# A nanobody against the helical face of a DUF835 domain

A surface that mixes charged and greasy side chains poses a double problem: a binder must cover exposed hydrocarbon without stranding the polar groups beside it. The target, a DUF835 domain-containing protein from unclassified Theionarchaea, offers such a surface, largely on helices. All structures are predicted, and each effect on binding is a computational judgement of the modelled interface, not a measurement.

Target sequence: MVTIVNLVTQNGGIHSCVGYFSLGLLSLSVIGGFNLGKYFSQSEDDQDTEEYHLKTGNMYLVKGKNAERSYALFADVVDQNEGLLITRKSPHQIKAAYNLTSVTAFWLSQKEEENVLYPTQLHKLAYVISETVSNQKDPVILLDGIEYLIVHNRFEQVLKQLYIIREVLSRHGGILLIPLDPEAFSEKELGFLEKESVPI

Starting nanobody (VHH): QVQLQESGGGLVQAGGSLRLSCAVSGITVSSALMYWYRQAPGKQRELVAIITLEDITDYADSAKGRFTISRDNTKNTVYLQMDNLKPEDTAVYYCNAYGSFRDYWGQGTQVTVSS

The two are predicted to dock like this:
């Protein structure tokens, strides 16, 4: 699978990234100056190409049975010095699997370790995201574990925090990716989540 | 160096009121998440109240409607107004700040509510 991501800034600038996920290669491509179409036509018969248009200031729901698409997308577009990973999985294992060694990461877990966010600490979660958005230049953020948050909190409390985060993104820029399995939610819950975000 | 110092605890009869203060130095209370926790003898420390950087407040169910967290940015101080106190509110009350991805704790102040 070949993934093309176009990052659209609030000024209308476009940055293009290409992922080579289906070949087991993880690479970041040159923004703006690289002819990616010519490269693919020379080296691959596979016609399964995905293209994304991510605009800064937005929260994106990445729908799927598992989060692998979200991690691959995150790895393709993140500036690791300015990005943030919040994950249900072991951050060490994720960083190794996707070559994300420099990204700031928090483990969404009940473990007593450094850089752990407990699922009941919704205000800390929102603070960490808001600090990153406010202090970094157009950061890319992955929040993997929204189902886990809803298990440990009232849905309304989680939604309230997402509204706050949405407002911070709107004012400062940045991109938030939220993987979710639509089958884990009622249609009403999914409707509320989609109200403040862009499904992809 | 960050320091949090609680004051205002003491002995009070049930139905009474107390106001706790948390004087903070080394960080700005308007730039941190500010919390009150409490710990009764033989029990786990529990959250009582939160005030966010945006002055949004939240409370544990046991405190809701009786306790009010507030912040005075000019004095760099956080307060917990406790009304209609009950014997089960007896605990050591701790101020906590989360800023720059670190937790800072005060030493606590004793609140004792007699029946």
């Amino acid at each position: 699978m070949v993934t093309i991501v176009n990052l659209v800034t609030q000024n209308g600038g476009i940055h293009s990234c290409v992922g080579y996920f289906s070949l087991g290669l993880l690479s970041l491509s040159v923004i703006g100056g690289f002819n990616l179409g010519k490269y693919f036509s020379q080296s691959e018969d596979d016609q399964d190409t995905e293209e994304y248009h991510l605009k800064t200031g937005n929260m994106y729901l990445v729908k799927g049975k598992n989060a692998e698409r979200s991690y691959a997308l995150f790895a393709d577009v993140v500036d690791q010095n300015e990005g943030l990973l919040i994950t249900r999985k072991s951050p060490h294992q994720i960083k190794a699997a996707y070559n994300l060694t420099s990204v700031t990461a928090f483990w969404l877990s009940q473990k007593e370790e450094e850089n752990v966010l407990y699922p009941t600490q919704l205000h800390k979660l929102a603070y960490v995201i808001s600090e990153t958005v406010s202090n970094q230049k157009d950061p890319v953020i992955l929040l993997d574990g929204i189902e886990y948050l809803i298990v440990h909190n009232r849905f309304e409390q989680v939604l309230k925090q997402l509204y706050i985060i949405r407002e911070v993104l709107s004012r400062h820029g940045g991109i938030l990716l939220i993987p979710l399995d639509p089958e884990a939610f009622s249609e009403k819950e999914l409707g509320f989540l989609e109200k403040e975000s862009v499904p992809i | 160096q960050v320091q949090l110092q609680e004051s205002g605890g003491g002995l009070v009869q049930a139905g009474g009121s107390l106001r706790l203060s948390c004087a903070v130095s080394g960080i700005t209370v308007s730039s941190a998440l500010m919390y009150w926790y409490r710990q009764a003898p033989g029990k786990q420390r529990e959250l009582v109240a939160i005030i966010t950087l945006e002055d949004i407040t939240d409370y544990a169910d046991s405190a809701k409607g009786r306790f009010t967290i507030s912040r005075d940015n000019t004095k760099n101080t956080v307060y917990l107004q406790m009304d209609n106190l009950k014997p089960e509110d007896t605990a050591v009350y701790y101020c906590n700040a989360y800023g720059s991805f670190r937790d800072y704790w005060g030493q606590g102040t004793q609140v004792t509510v007699s029946s």

Residues are numbered sequentially along each chain, not by an antibody scheme. Each step mutates the baseline, the best nanobody so far.

## The loops around target Tyr127

Step 1 combines S31T in CDR1 with Y98F and G99R in CDR3, and ranks lower than the starting design. In the baseline, binder Tyr98 rests against target Lys124 and Tyr127, while Ser31 and Gly99 only graze Tyr127. The variant cannot be placed reliably, so its contacts are unknown.

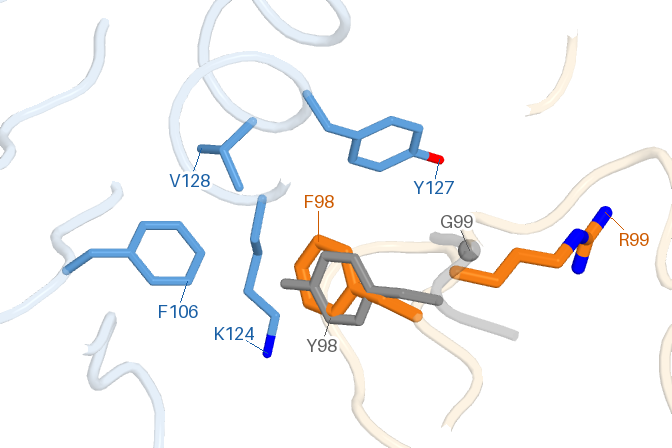
Y98F and G99R near target Lys124 and Tyr127, with old side chains gray, new ones orange and target residues blue. Dashes in these pictures mark polar contacts in a single prediction; some don't hold up in repeat predictions, and the text doesn't count them.

Step 2, with S31A, Y98F and F101G, makes the modelled interaction much weaker and leaves the binding geometry uncertain. Binder Phe101, at the CDR3 tip, had covered target Phe106, Tyr127, Val128 and Glu131. Glycine cannot replace that surface, a plausible cost, although the other mutations may contribute.

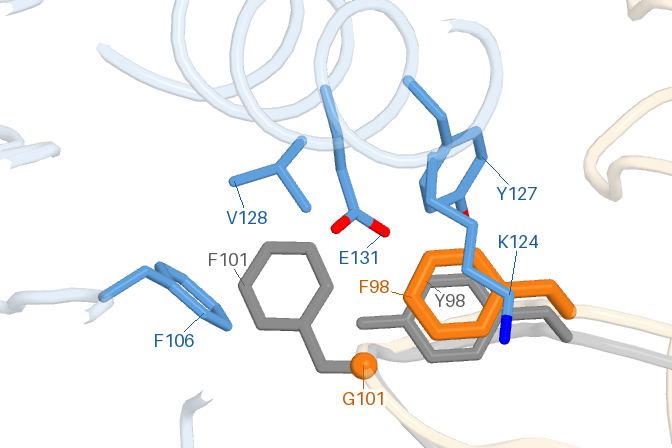
Y98F and F101G with target Phe106, Lys124, Tyr127, Val128 and Glu131.

Step 3 pairs Y98F with G99R and ranks lower, again without a dependable placement. The pair removes a hydroxyl and replaces a flexible glycine with a long cation beside target Tyr127. The loss evidently does not require a change at binder position 31.

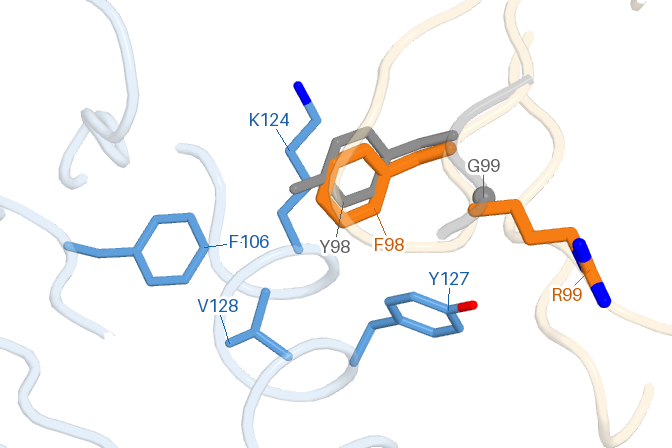
Y98F and G99R beside target Phe106, Lys124, Tyr127 and Val128.

In step 4, G99R alone ranks far lower and yields no trustworthy complex. The glycine's faint contact with target Tyr127 does not explain this; in the starting design, arginine may crowd the site or alter the loop's shape.

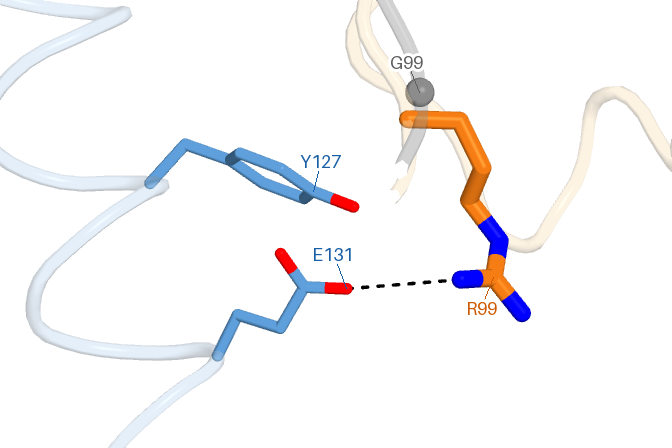
G99R near target Tyr127 and Glu131.

Step 5 brings together S31T, L53H in CDR2 and G99R, and the modelled interaction gets stronger. Binder Thr31 gains a backbone hydrogen bond to target Tyr127, His53 takes over leucine's contact with that ring, and Arg99 just brushes Tyr127 and Glu131. Binder Ser100 switches its backbone hydrogen bond from Tyr127 to Glu131, while Phe101 leaves both and meets target Thr104.

Arginine is therefore tolerated in this company. L53H is the newly tried mutation, but it is not isolated, and all three enter the baseline together.

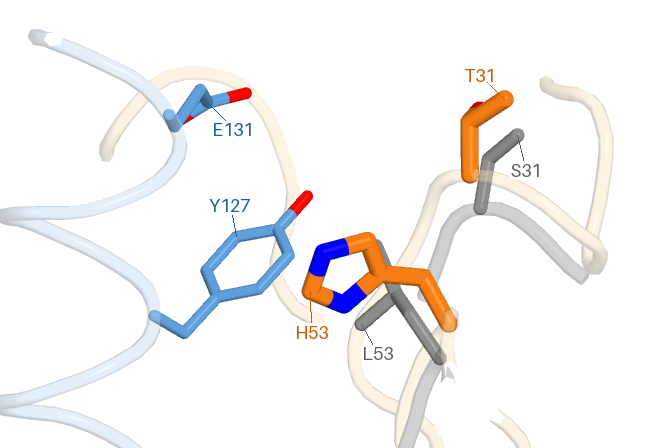
L53H and S31T beside target Tyr127 and Glu131.

## The CDR2 flank and its neighbours

With I50G and T57I, step 6 ranks far lower, and the model finds no convincing arrangement. Binder Ile50 had leaned on target His123, whereas Thr57 had no consistent partner. Losing the isoleucine's nonpolar bulk is the likelier cause, though neither mutation is tested alone.

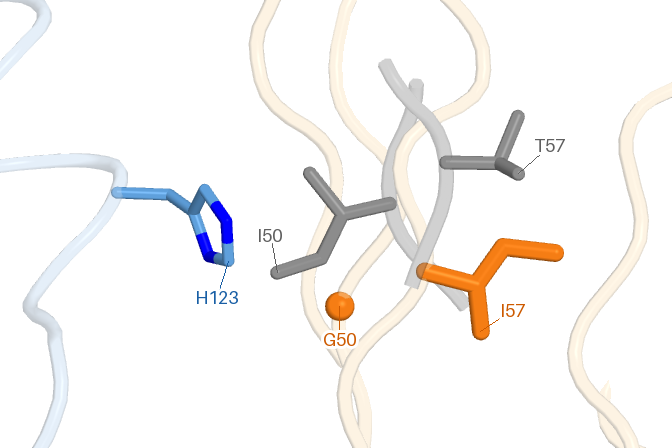
I50G and T57I with target His123.

Step 7 introduces T31S, D55G and Y98F, and the modelled interaction weakens. Binder Ser31 keeps the backbone hydrogen bond to target Tyr127, Phe98 touches target Lys124, Tyr127 and Val128 as tyrosine did, and position 55 stays out of contact. These contacts offer no explanation for the decline.

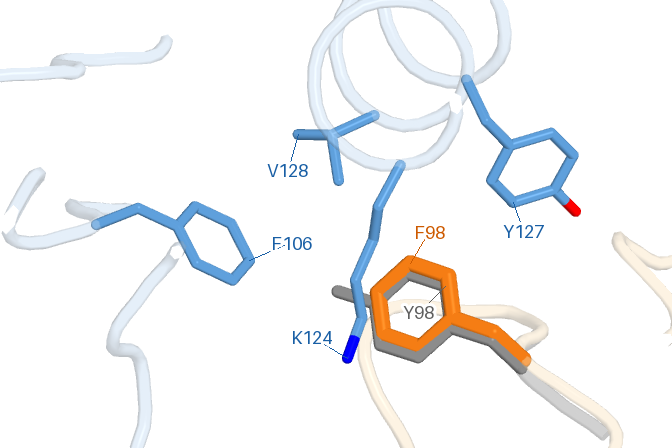
Y98F against target Phe106, Lys124, Tyr127 and Val128.

Y35L and T52N, in step 8, rank higher and are both carried forward. Binder Tyr35 had skimmed target Lys124, and leucine makes no lasting contact. Asn52 gives up threonine's contact with target His123 and lightly meets Ile164.

The gains lie elsewhere: binder His53 now lies against target Ser130 and Glu131 and hydrogen-bonds to Ser134. CDR3 loses its contacts with target Val128 and Thr104 and the Ser100 bond to Glu131. A small repositioning in favor of CDR2 would fit this exchange.

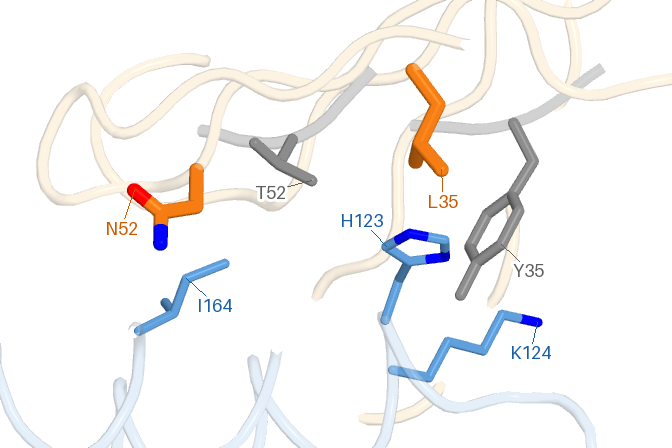
T52N and Y35L near target His123, Lys124 and Ile164.

Step 9 makes only D58G, and the modelled interaction becomes far weaker, with no reliable docking. Binder Asp58 had formed a salt bridge with target Lys160. Glycine removes that charge pairing and may also loosen the backbone.

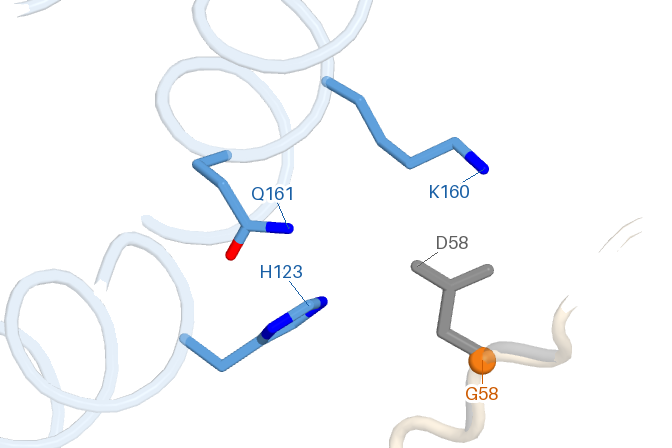
D58G, laid onto the earlier design's pose, with target His123, Lys160 and Gln161.

L33S drops step 10 far below the baseline and leaves the nanobody's position unresolved. Binder Leu33, in CDR1, had fitted against target His123 and Tyr127. Small, polar serine probably cannot fill the space beside these rings.

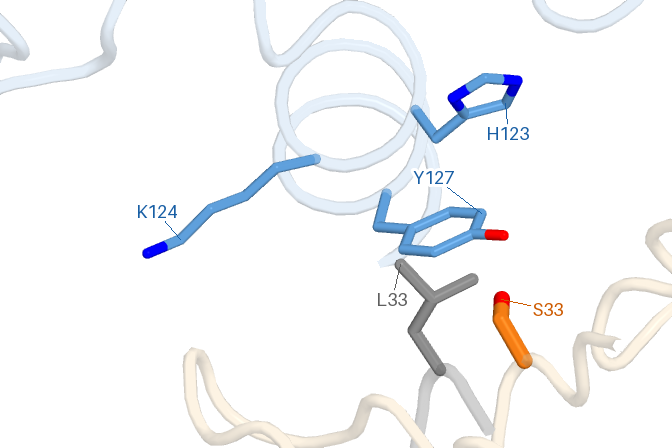
L33S beside target His123, Lys124 and Tyr127.

Step 11 couples E54T with Y98V and ranks far lower, also without a credible complex. Binder Glu54 had formed a salt bridge with target Arg171, hydrogen-bonded to Ser134 and His172, and touched Val168. Threonine lacks both its charge and its reach, while valine at binder position 98 removes the ring beside target Lys124 and Tyr127. Either loss could be responsible.

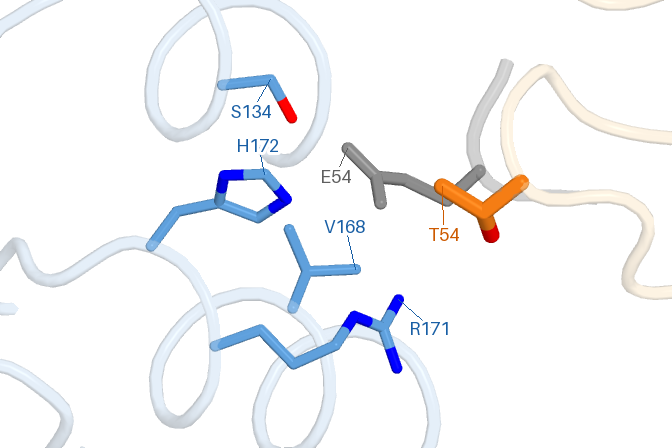
E54T among target Ser134, Val168, Arg171 and His172.

## The CDR3 tip, the centre and the polar edge

In step 12, F101L strengthens the modelled interaction and joins the baseline. Binder Phe101 had been touching only target Phe106; leucine keeps that contact and reaches Asn115 and Leu117 in a target loop. Binder Ile56 also gains contact with target Glu167. A branched aliphatic side chain appears to fit this corner better than a flat ring.

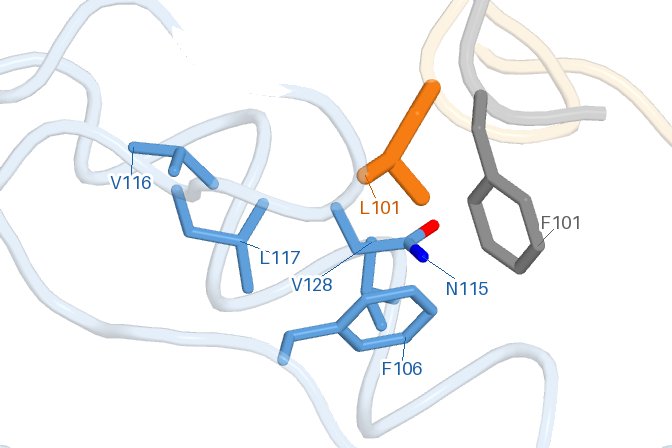
F101L with target Phe106, Asn115, Val116, Leu117 and Val128.

Step 13 applies L35Y and L101F, restoring both aromatics, and ranks far lower. Binder Tyr35 grazes target Lys124, and Phe101 trades target Asn115 and Leu117 for Thr104 and Val128. Although binder Asp58 gains a hydrogen bond to target His123, His53 loses its bonds to the target Ser130 backbone and Ser134, and Glu54 leaves Val168. The effects seem to spread to CDR2.

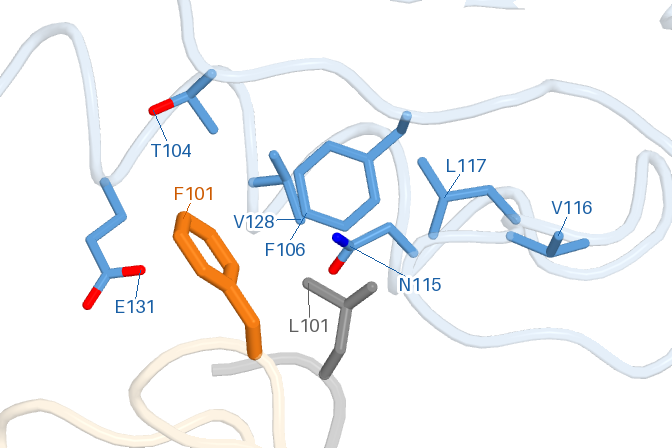
L101F among target Thr104, Phe106, Asn115, Leu117, Val128 and Glu131.

Step 14 isolates L35Y, which ranks lower, though less severely than the pair. Tyrosine adds glancing contacts with target His123 and Lys124, and binder His53 gains a hydrogen bond to the target Glu131 backbone. Added contacts do not explain a loss; the larger ring may hinder seating. The comparison supports leucine at both binder positions 35 and 101.

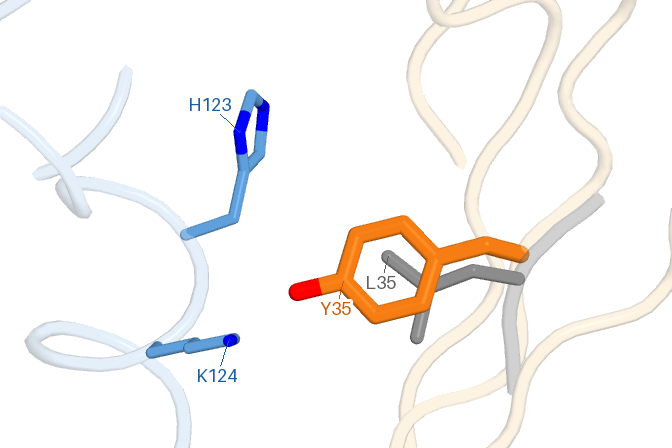
L35Y near target His123 and Lys124.

Step 15, with I50L and H53K, greatly weakens the modelled interaction, and no dependable geometry emerges. Binder His53 had touched target Tyr127 and Glu131 while hydrogen-bonding to the Ser130 backbone and Ser134, a combination that flexible lysine may not reproduce. Leucine also changes the branching presented to target His123, so the cause remains shared or unknown.

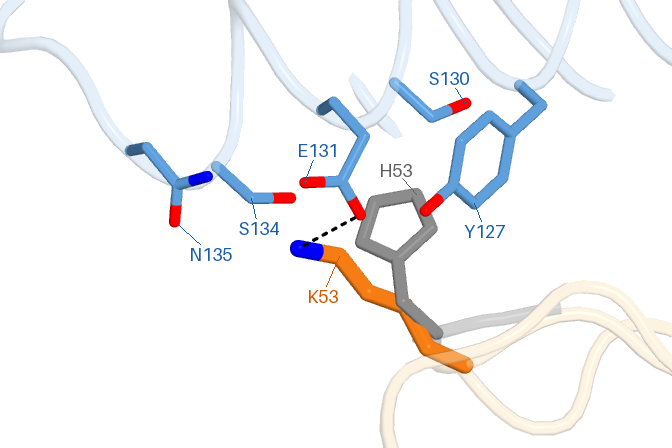
H53K beside target Tyr127, Ser130, Glu131, Ser134 and Asn135.

## The interface as a whole

The best design is that of step 12, carrying S31T, Y35L, T52N, L53H, G99R and F101L. It ranks far higher than the start, and its interface is predicted with moderate confidence.

Final nanobody: QVQLQESGGGLVQAGGSLRLSCAVSGITVSTALMLWYRQAPGKQRELVAIINHEDITDYADSAKGRFTISRDNTKNTVYLQMDNLKPEDTAVYYCNAYRSLRDYWGQGTQVTVSS

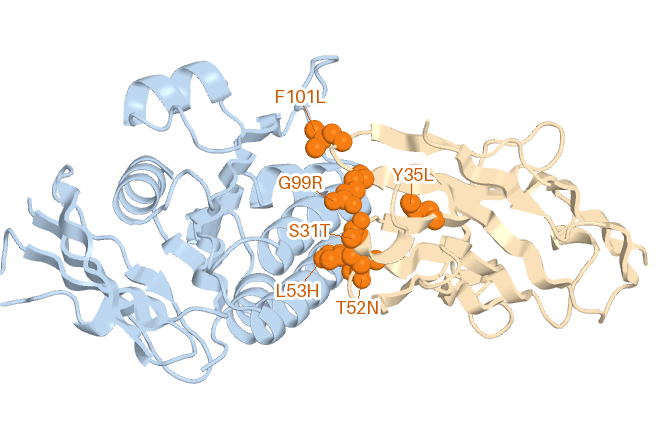
The final complex, with the target pale blue, the binder pale orange and side chains that differ from the start as orange spheres.

The predictions favor nonpolar cover for target His123, Lys124 and Tyr127, supplied by binder Leu33, Ile50, framework Leu47 and the ring of Tyr98. Binder Leu101 suits the corner at target Phe106, Asn115 and Leu117, and Ile56 covers target Ile164.

Around this core they favor matched polar groups: binder His53 bonding to target Ser130 and Ser134, the Thr31 backbone to Tyr127, and the acids Glu54, Asp58 and Asp103 facing target Arg171, Lys160 and Lys124, respectively. Framework Lys64 remains near target Lys160, a possible repulsion left untested.

Single mutations argue against serine at binder position 33, glycine at 58, tyrosine at 35, phenylalanine at 101, and arginine at 99 without accompanying changes. Evidence for keeping Ile50, His53, Glu54 and Tyr98 comes only from combined mutations and is less certain.